# Minibinder design against a Pleurodeles waltl L1 RRM domain protein

The target is an L1 transposable element RRM domain-containing protein from the newt Pleurodeles waltl, possibly a single domain of the full protein.

Target sequence: MITTDINIMKDDQAKLSDRLKQTESTVADILLTHNDNKNGIAKLQQQTEALQERIEDAEGRLRRNNIRIIGLPEGKEGKDPTRYIETWLQSIAKDKLSIHFVVEREHRIPGRKPIPGAPARPVRARILNYRDRDVTLQVA

The site centres on a strand running from target Asn66 to Ile70, with a helix bearing target Leu89 and Ile92 to one side and target Arg68 and Arg124 to the other.

Starting binder, 82 residues: SNYRAYEFEGFFFFQGENGVVLFVPPGAEEDEEEDEEEANELVIVAQPVPGAANLSPAEFRAEFYRLLAIYRADRRARRAAR

Co-folded model of the target and the binder:
Amino acid sequence: MITTDINIMKDDQAKLSDRLKQTESTVADILLTHNDNKNGIAKLQQQTEALQERIEDAEGRLRRNNIRIIGLPEGKEGKDPTRYIETWLQSIAKDKLSIHFVVEREHRIPGRKPIPGAPARPVRARILNYRDRDVTLQVA
Amino acid sequence: SNYRAYEFEGFFFFQGENGVVLFVPPGAEEDEEEDEEEANELVIVAQPVPGAANLSPAEFRAEFYRLLAIYRADRRARRAAR
Repeated sequence: MITTDINIMKDDQAKLSDRLKQTESTVADILLTHNDNKNGIAKLQQQTEALQERIEDAEGRLRRNNIRIIGLPEGKEGKDPTRYIETWLQSIAKDKLSIHFVVEREHRIPGRKPIPGAPARPVRARILNYRDRDVTLQVA
Repeated sequence: SNYRAYEFEGFFFFQGENGVVLFVPPGAEEDEEEDEEEANELVIVAQPVPGAANLSPAEFRAEFYRLLAIYRADRRARRAAR
């Protein structure tokens, strides 16, 4: 009777010991995976910050920079120069340019009106407020 | 299939159906004579080109250099007026 009970207890202790070892191994694997995930998240956060900084730099350049336009025919800006410039650029670039210009002001560079056939005077335009998705140029 | 885009040393060049466009971002062709206005200015050169969608590779390259020459001529005239 007592010997049988001792043997049952020894078997149960061995099973518990095996379960504990297995649990410890599982916990070790979880900790390694957790650490890998933590490092991966940190890398992704760093990449996101770098991309955000590039976007902010590009947006800042466009908000502060004037635009000089060469090739715009004389007199074509009409009553709504902002819309004309945007439409003209779109007609040449065909959706490859996903930038919307909010033109604060535009004018021809000072000078005599050119004789017919002579090059048009450059146009200076100032961007007022610009929010852009990244411009993607694809080479065919 | 009728569009081509080309990036070279910071310049962006598009060939569309009816024309060609060169974008010169600030600082793309920086030199010692560049002033503060030039350093902060985006220059766009656009030219209508009939049949632009059908340019051969050699004609495409020629259009790029033609627009580049227009840009550089404008820059020279601008600096001469200083």

The binder's fourth strand pairs with the target strand through the backbones of Leu42, Ile44 and Ala46. Every structure here, and every gain, loss or tie, is a computed estimate and not a measurement. Each candidate is built on the incumbent, the best design so far, and compared with it. Residues belong to the binder unless marked as the target's.

1. The candidate has glutamate in place of Phe14, which rests on target Leu137, and methionine in place of Ala46, which makes a backbone hydrogen bond to target Ile70. The modeled complex suggests that the pair tightens binding, and this becomes the incumbent. In a shifted pose, Met46 keeps the backbone bond and reaches target Gly71, Leu72 and Trp88, while Glu14 only grazes target Ile92. Covering more nonpolar surface with methionine is a plausible benefit, though neither replacement is tested alone.

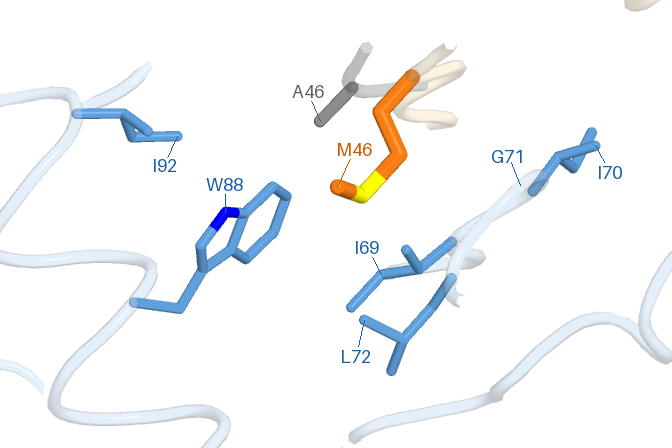
Methionine in place of Ala46 near target Ile70, Gly71, Leu72 and Trp88, with the old side chain gray, the new one orange and target residues blue. These views use one predicted model apiece and draw its polar contacts as dashes; the description keeps to bonds found in a majority of the models.

2. Valine goes in place of Glu14, which grazes target Ile92, and glutamate in place of Arg78, which lies against the like-charged target Arg68. Per the model, this probably lowers affinity, so the incumbent stays. The pose shifts, Val14 remains marginal, and Glu78 forms a salt bridge with target Arg68. Turning a repulsion into an attraction looks favorable, and the contacts do not explain the loss.

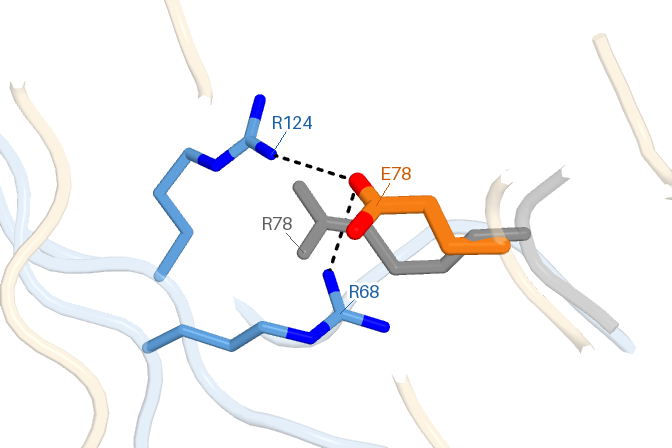
Glutamate in place of Arg78, with target Arg68 and Arg124.

3. Three replacements fall on the fourth strand: tryptophan in place of Leu42, glutamate in place of Val45 and aspartate in place of Gln47. Leu42 pairs with the target backbone and touches target Ile67 and Leu137, Val45 sits on target Ile70, and Gln47 skims target Gly71. The binder is predicted to grip far more loosely, and the candidate is dropped. The model cannot place it with confidence. Added bulk and charge may disrupt the strand pairing, but no single replacement can be blamed.

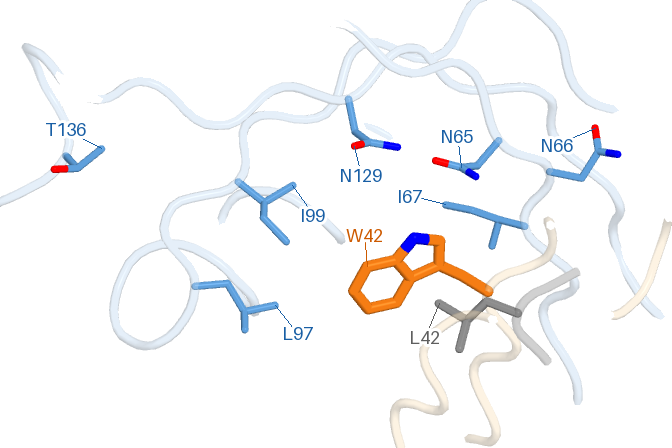
Tryptophan in place of Leu42, with target Asn65, Asn66, Ile67 and Leu97.

4. Histidine goes in place of Leu42, whose side chain meets target Ile67 and Leu137. The modeled complex suggests essentially unchanged binding, and leucine stays. His42 preserves the backbone bonds to target Asn66 and Arg68, touches target Leu62 and hydrogen-bonds to target Asn65. The new contacts may offset the lost ones while the pairing holds.

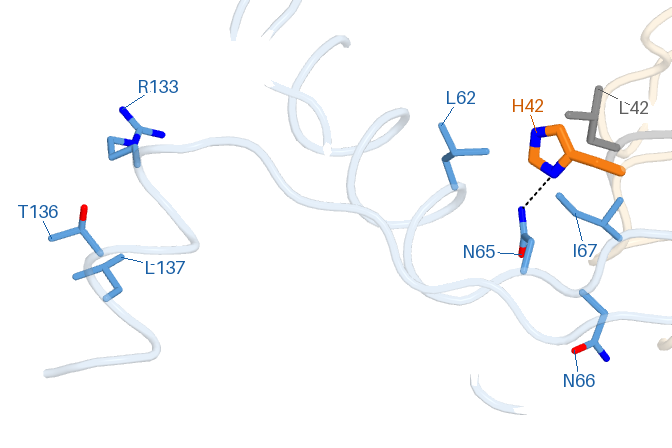
Histidine in place of Leu42, with target Leu62, Asn65, Ile67 and Leu137.

5. Aspartate goes in place of Glu14, at the fringe of target Ile92. Per the model, affinity is probably unaltered, and the incumbent stands. The pose moves, but the shorter acid makes equally faint contact, so there seems little to gain or lose.

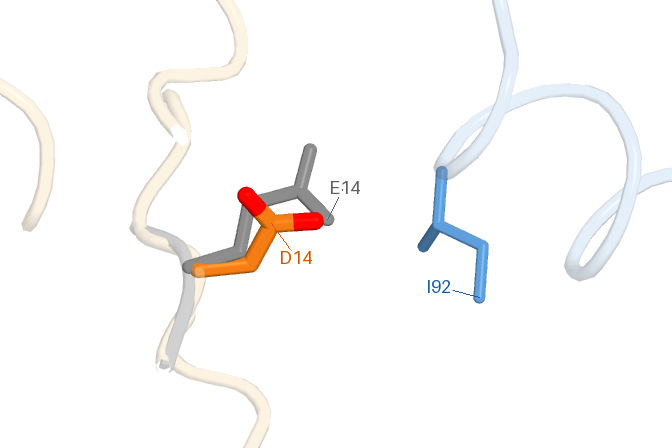
Aspartate in place of Glu14 near target Ile92, with the old binder laid onto the new pose.

6. Glycine goes in place of Ala5, a first-strand residue that brushes target Ala140. The binder is expected to grip about as tightly as the incumbent, which is retained. Gly5 has no stable contact with the target, and the missing methyl group presumably contributed little.

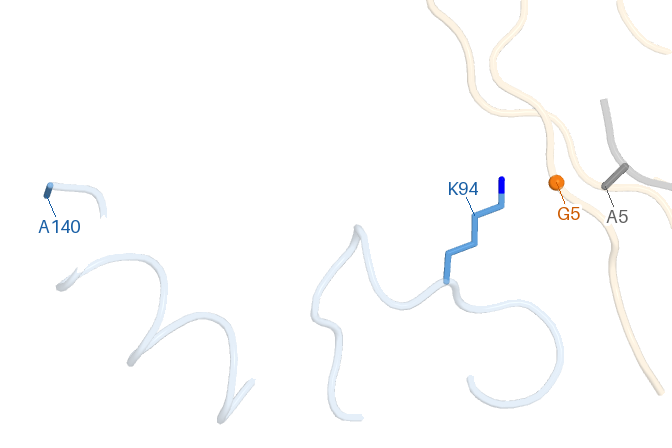
Glycine in place of Ala5, with target Lys94 and Ala140.

7. Tryptophan goes in place of Glu41, a loop residue just before the fourth strand that lies against target Asn66 and Arg68. The modeled complex suggests looser binding, so glutamate stays. Trp41 touches both residues and also target Arg124. Despite the wider contact, a bulky ring probably suits this polar, positively charged patch less well than a flexible polar side chain.

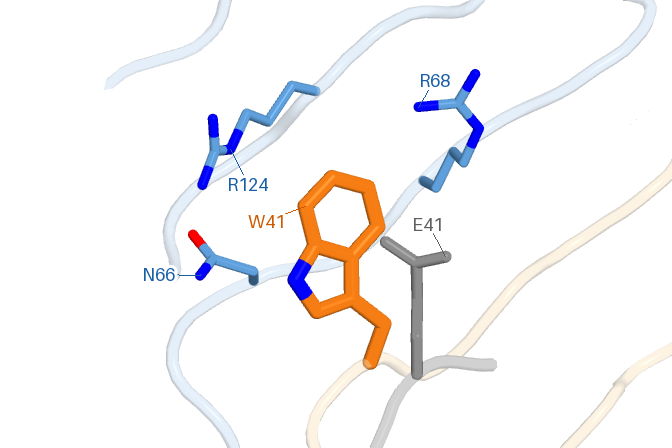
Tryptophan in place of Glu41, with target Asn66, Arg68 and Arg124.

8. Glutamate goes in place of Gly19, a third-strand residue with no lasting target contact. Per the model, this probably boosts affinity, and the candidate becomes the incumbent. Glu19 hydrogen-bonds to target Trp88, whose ring NH is a natural partner for a carboxylate. Tyr3 also settles against target Ser91 and Ile92, and Ile44 against target Ile92. The gain may reflect this closer fit along the helix as well as the new bond.

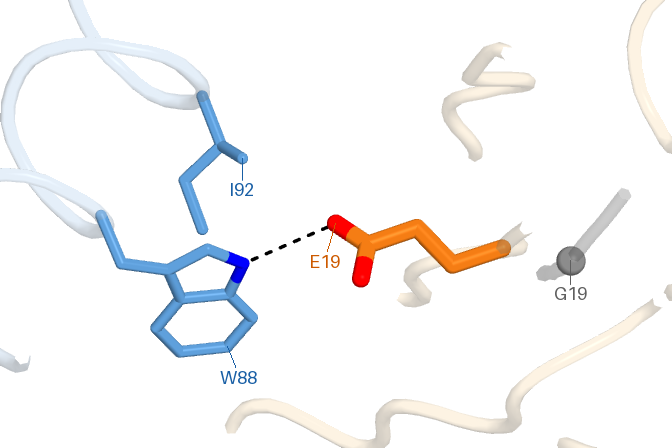
Glutamate in place of Gly19, with target Trp88 and Ile92.

9. Isoleucine goes in place of Glu14, which now lies on target Ile92 and forms a salt bridge with target Lys96. The predicted grip is about the same, and the replacement is not kept. Ile14 holds the contact with target Ile92 and gives up the salt bridge. That charge pair may be worth little, or nonpolar contact may compensate.

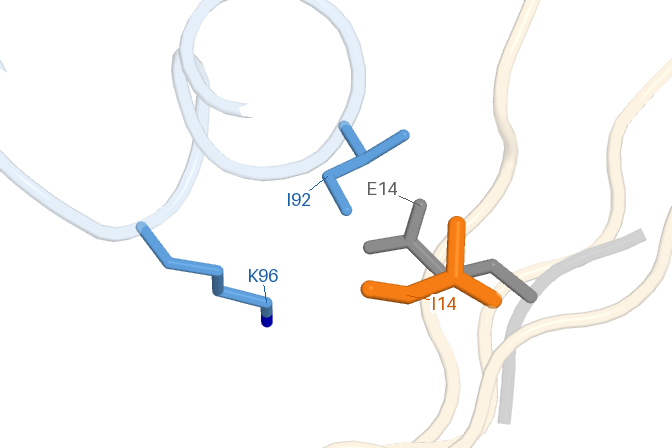
Isoleucine in place of Glu14, with target Ile92 and Lys96.

10. The candidate has tyrosine in place of Glu19, aspartate in place of Glu41 and glutamine in place of Asp74. Glu19 bonds to target Trp88, Glu41 touches target Arg68, and Asp74, on the second helix, bridges to that arginine and touches target Ile70. The modeled complex suggests much looser binding, and the incumbent stays. Asp41 forms salt bridges with target Arg68 and Arg124, while Gln74 loses its bridge and lies on target Ile70 and Pro122. The pose shifts, Tyr19 lacks the bond to target Trp88, and Tyr3 leaves target Ser91 and Ile92. These losses may outweigh the new charge pairs.

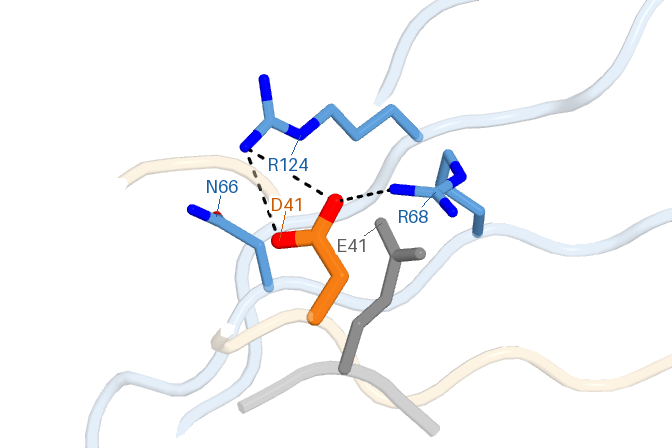
Aspartate in place of Glu41, with target Asn66, Arg68 and Arg124.

11. Proline goes in place of Glu41, beside target Arg68, and threonine in place of Ile44, which nestles among target Ile67, Trp88 and Ile92. Per the model, affinity probably falls sharply, and neither is kept. Thr44 retains its backbone bonds, but of those three neighbors only target Trp88 remains. Pro41 touches just target Asn66, and Glu19 switches from target Trp88 to target Lys76. A smaller, polar residue likely fills the hydrophobic site poorly, though proline may also constrain the loop unfavorably.

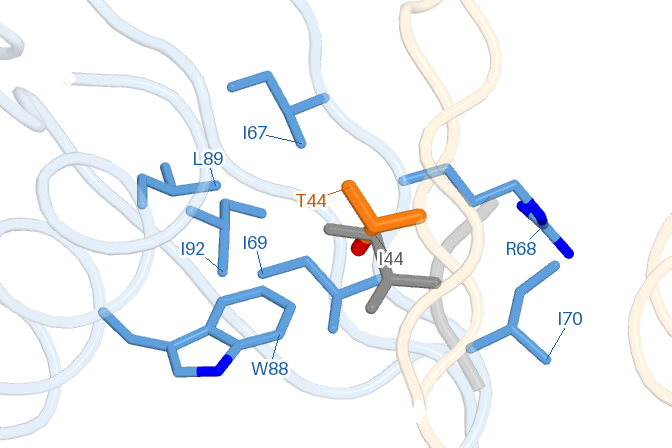
Threonine in place of Ile44, with target Ile67, Trp88 and Ile92.

12. Lysine goes in place of Glu14, the partner of target Lys96, and glutamine in place of Glu19, the partner of target Trp88. The binder is expected to hold about as tightly as before, so the incumbent stands. Lys14 hydrogen-bonds to the backbone of target Ile92, and Gln19 only brushes target Trp88 and Ile92. Neither glutamate appears indispensable, although the new bond could mask a loss.

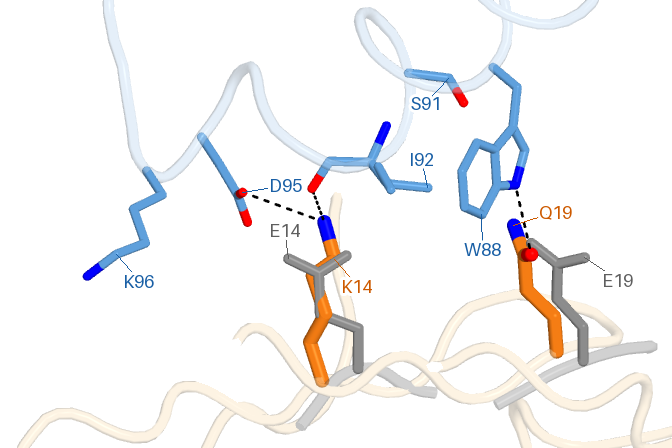
Lysine in place of Glu14 and glutamine in place of Glu19, with target Trp88, Ile92 and Lys96.

13. Glycine goes in place of Pro26, a loop residue in faint contact with target Arg64. The modeled complex suggests no real change in binding, and proline stays. Gly26 is just as faintly in touch with target Arg61, so this peripheral position probably carries little load.

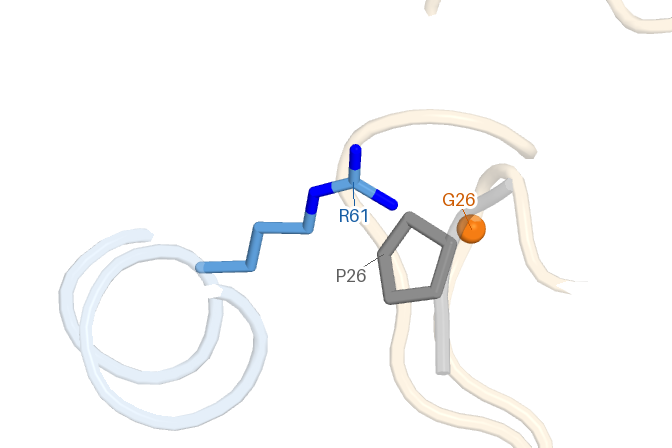
Glycine in place of Pro26 near target Arg61, with the old binder laid onto the new pose.

14. Proline goes in place of both Glu37 and Met46. Glu37, on the first helix, forms a salt bridge with target Arg124, while Met46 bonds to the backbone of target Ile70 and covers target Leu72, Pro73 and Trp88. Per the model, this probably lowers affinity, and the candidate is set aside. Pro37 loses steady contact. Pro46 touches target Ile69 and Trp88 but, having no amide hydrogen to donate, loses the backbone bond. Either loss could account for the result.

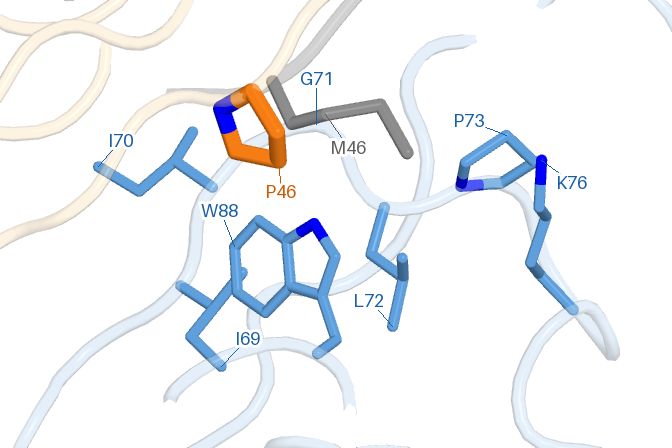
Proline in place of Met46, with target Ile69, Ile70, Leu72 and Trp88.

15. The candidate has phenylalanine in place of Glu14, glutamate in place of Pro57 and arginine in place of Asp74. Glu14 contacts target Ile92 and Lys96, Pro57 has no steady contact, and Asp74 touches target Ile70 and bridges to target Arg68. The binder is predicted to grip more tightly, and this becomes the incumbent. Phe14, the starting residue restored, now lies on target Ile92 and Leu97. Arg74 stays on target Ile70 and hydrogen-bonds to the backbone of target Ala120, while Glu57 remains off the interface. Phe12 also gains target Ala58 and Leu62. Broader nonpolar contact and arginine's reach may more than repay the lost salt bridges, but the contributions cannot be separated.

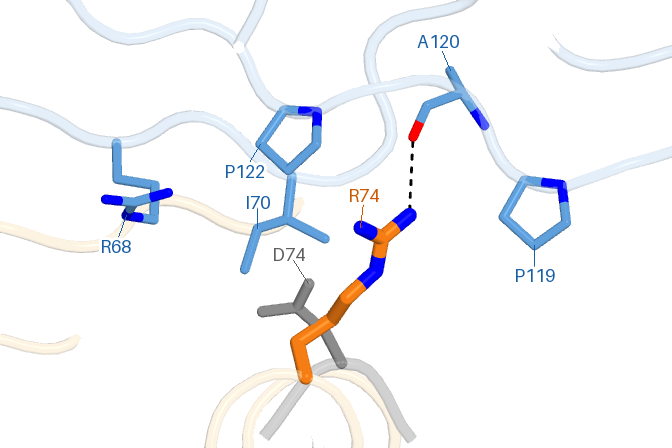
Arginine in place of Asp74, with target Arg68, Ile70 and Ala120.

16. Asparagine goes in place of Glu41, which touches target Asn66 and now forms a salt bridge with target Arg68. The modeled complex suggests similar binding, and the incumbent is retained. Asn41 only skims target Arg64, Asn66 and Arg68, and Arg74 loses its bond to target Ala120. Neither that bond nor the charge at position 41 seems essential.

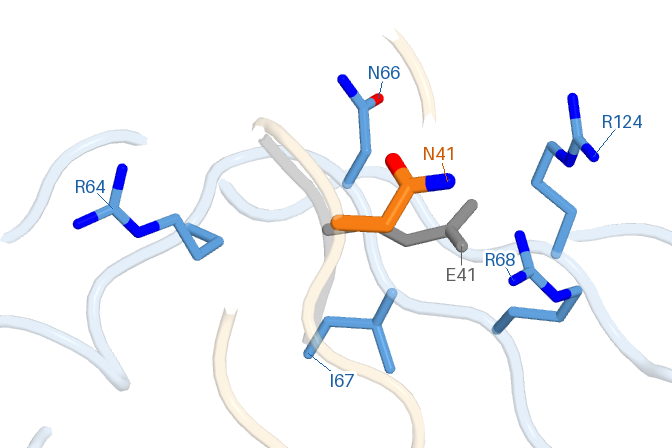
Asparagine in place of Glu41, with target Arg64, Asn66 and Arg68.

17. Aspartate goes in place of Phe23, which rests on target Leu62 and Ile92, and threonine in place of Ile44, now against target Ile67 and Ile69. Per the model, affinity probably drops steeply, and both are discarded. Asp23 makes no steady contact, and Thr44 keeps its backbone bonds but trades the isoleucines for target Trp88. As the pose shifts, Phe12 and Val21 lose nonpolar contacts too. Polar residues likely undermine this hydrophobic cluster, although Thr44 again comes with another replacement.

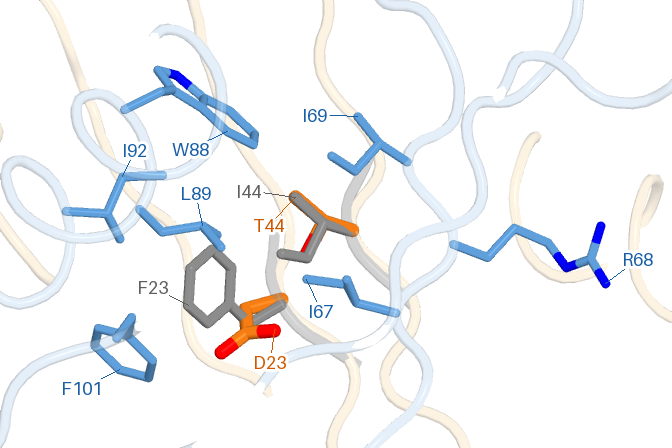
Threonine in place of Ile44 and aspartate in place of Phe23, with target Ile67, Ile69, Trp88 and Ile92.

18. Methionine goes in place of Glu19, phenylalanine in place of Glu41 and lysine in place of Arg78. Glu19 bonds to target Trp88, Glu41 bridges to target Arg68, and Arg78 lies against that same arginine. The predicted grip is far looser, and the incumbent stays. Met19 has no stable contact, Phe41 spreads over target Asn66, Ile67, Arg68 and Arg124 without the salt bridge, and Lys78 still faces a like charge. Phe12 also leaves target Ala58 and Leu62. The ring at 41 echoes candidate 7, but the other replacements may share responsibility.

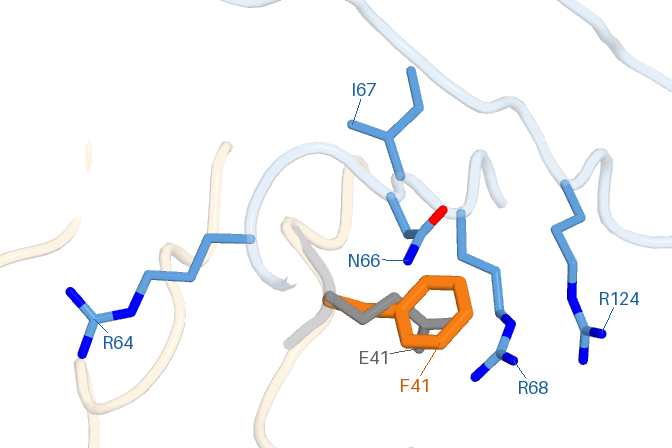
Phenylalanine in place of Glu41, with target Asn66, Ile67, Arg68 and Arg124.

The best design is candidate 15, which has a confidently modeled interface and is predicted to bind far better than the start. It carries Met46 from candidate 1, Glu19 from candidate 8, and Glu57 and Arg74, with position 14 back at phenylalanine.

Final binder: SNYRAYEFEGFFFFQGENEVVLFVPPGAEEDEEEDEEEANELVIVMQPVPGAANLSEAEFRAEFYRLLAIYRARRRARRAAR

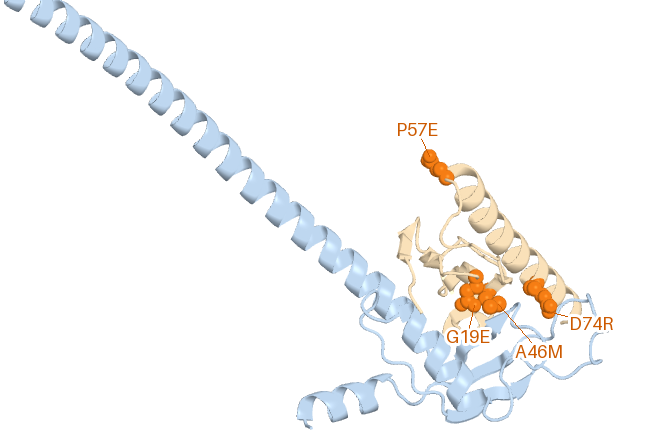
The final complex, with the target pale blue, the binder pale orange and the side chains that differ from the start as orange spheres.

For this target, the predictions favor an intact strand pairing, with binder positions 42, 44 and 46 bonded to the backbone of target Asn66, Arg68 and Ile70. Nonpolar side chains surround it: Ile44 against target Ile67 and Ile69, Val45 on target Ile70, and Met46 reaching target Leu72 and Trp88. Phe12, Phe14, Val21 and Phe23 extend the cover over target Leu62, Ile92 and Leu97.

At the edges, the predictions favor glutamate at 19 near target Trp88, the only gain traced to a single replacement, and a polar residue such as glutamate or asparagine at 41. Glu37 facing the target's arginines and Arg74 on target Ile70 belong to the best design, though neither is tested alone. Position 14 tolerates varied chemistry, 42 accepts histidine, and 5 and 26 accept glycine.

The predictions argue against an aromatic ring at 41 and, on the evidence of combined replacements only, against polar residues at 23 and 44, proline at 37, 41 or 46, and added bulk and charge along the pairing strand. New salt bridges to target Arg68 are not, on their own, a reliable sign of better predicted binding.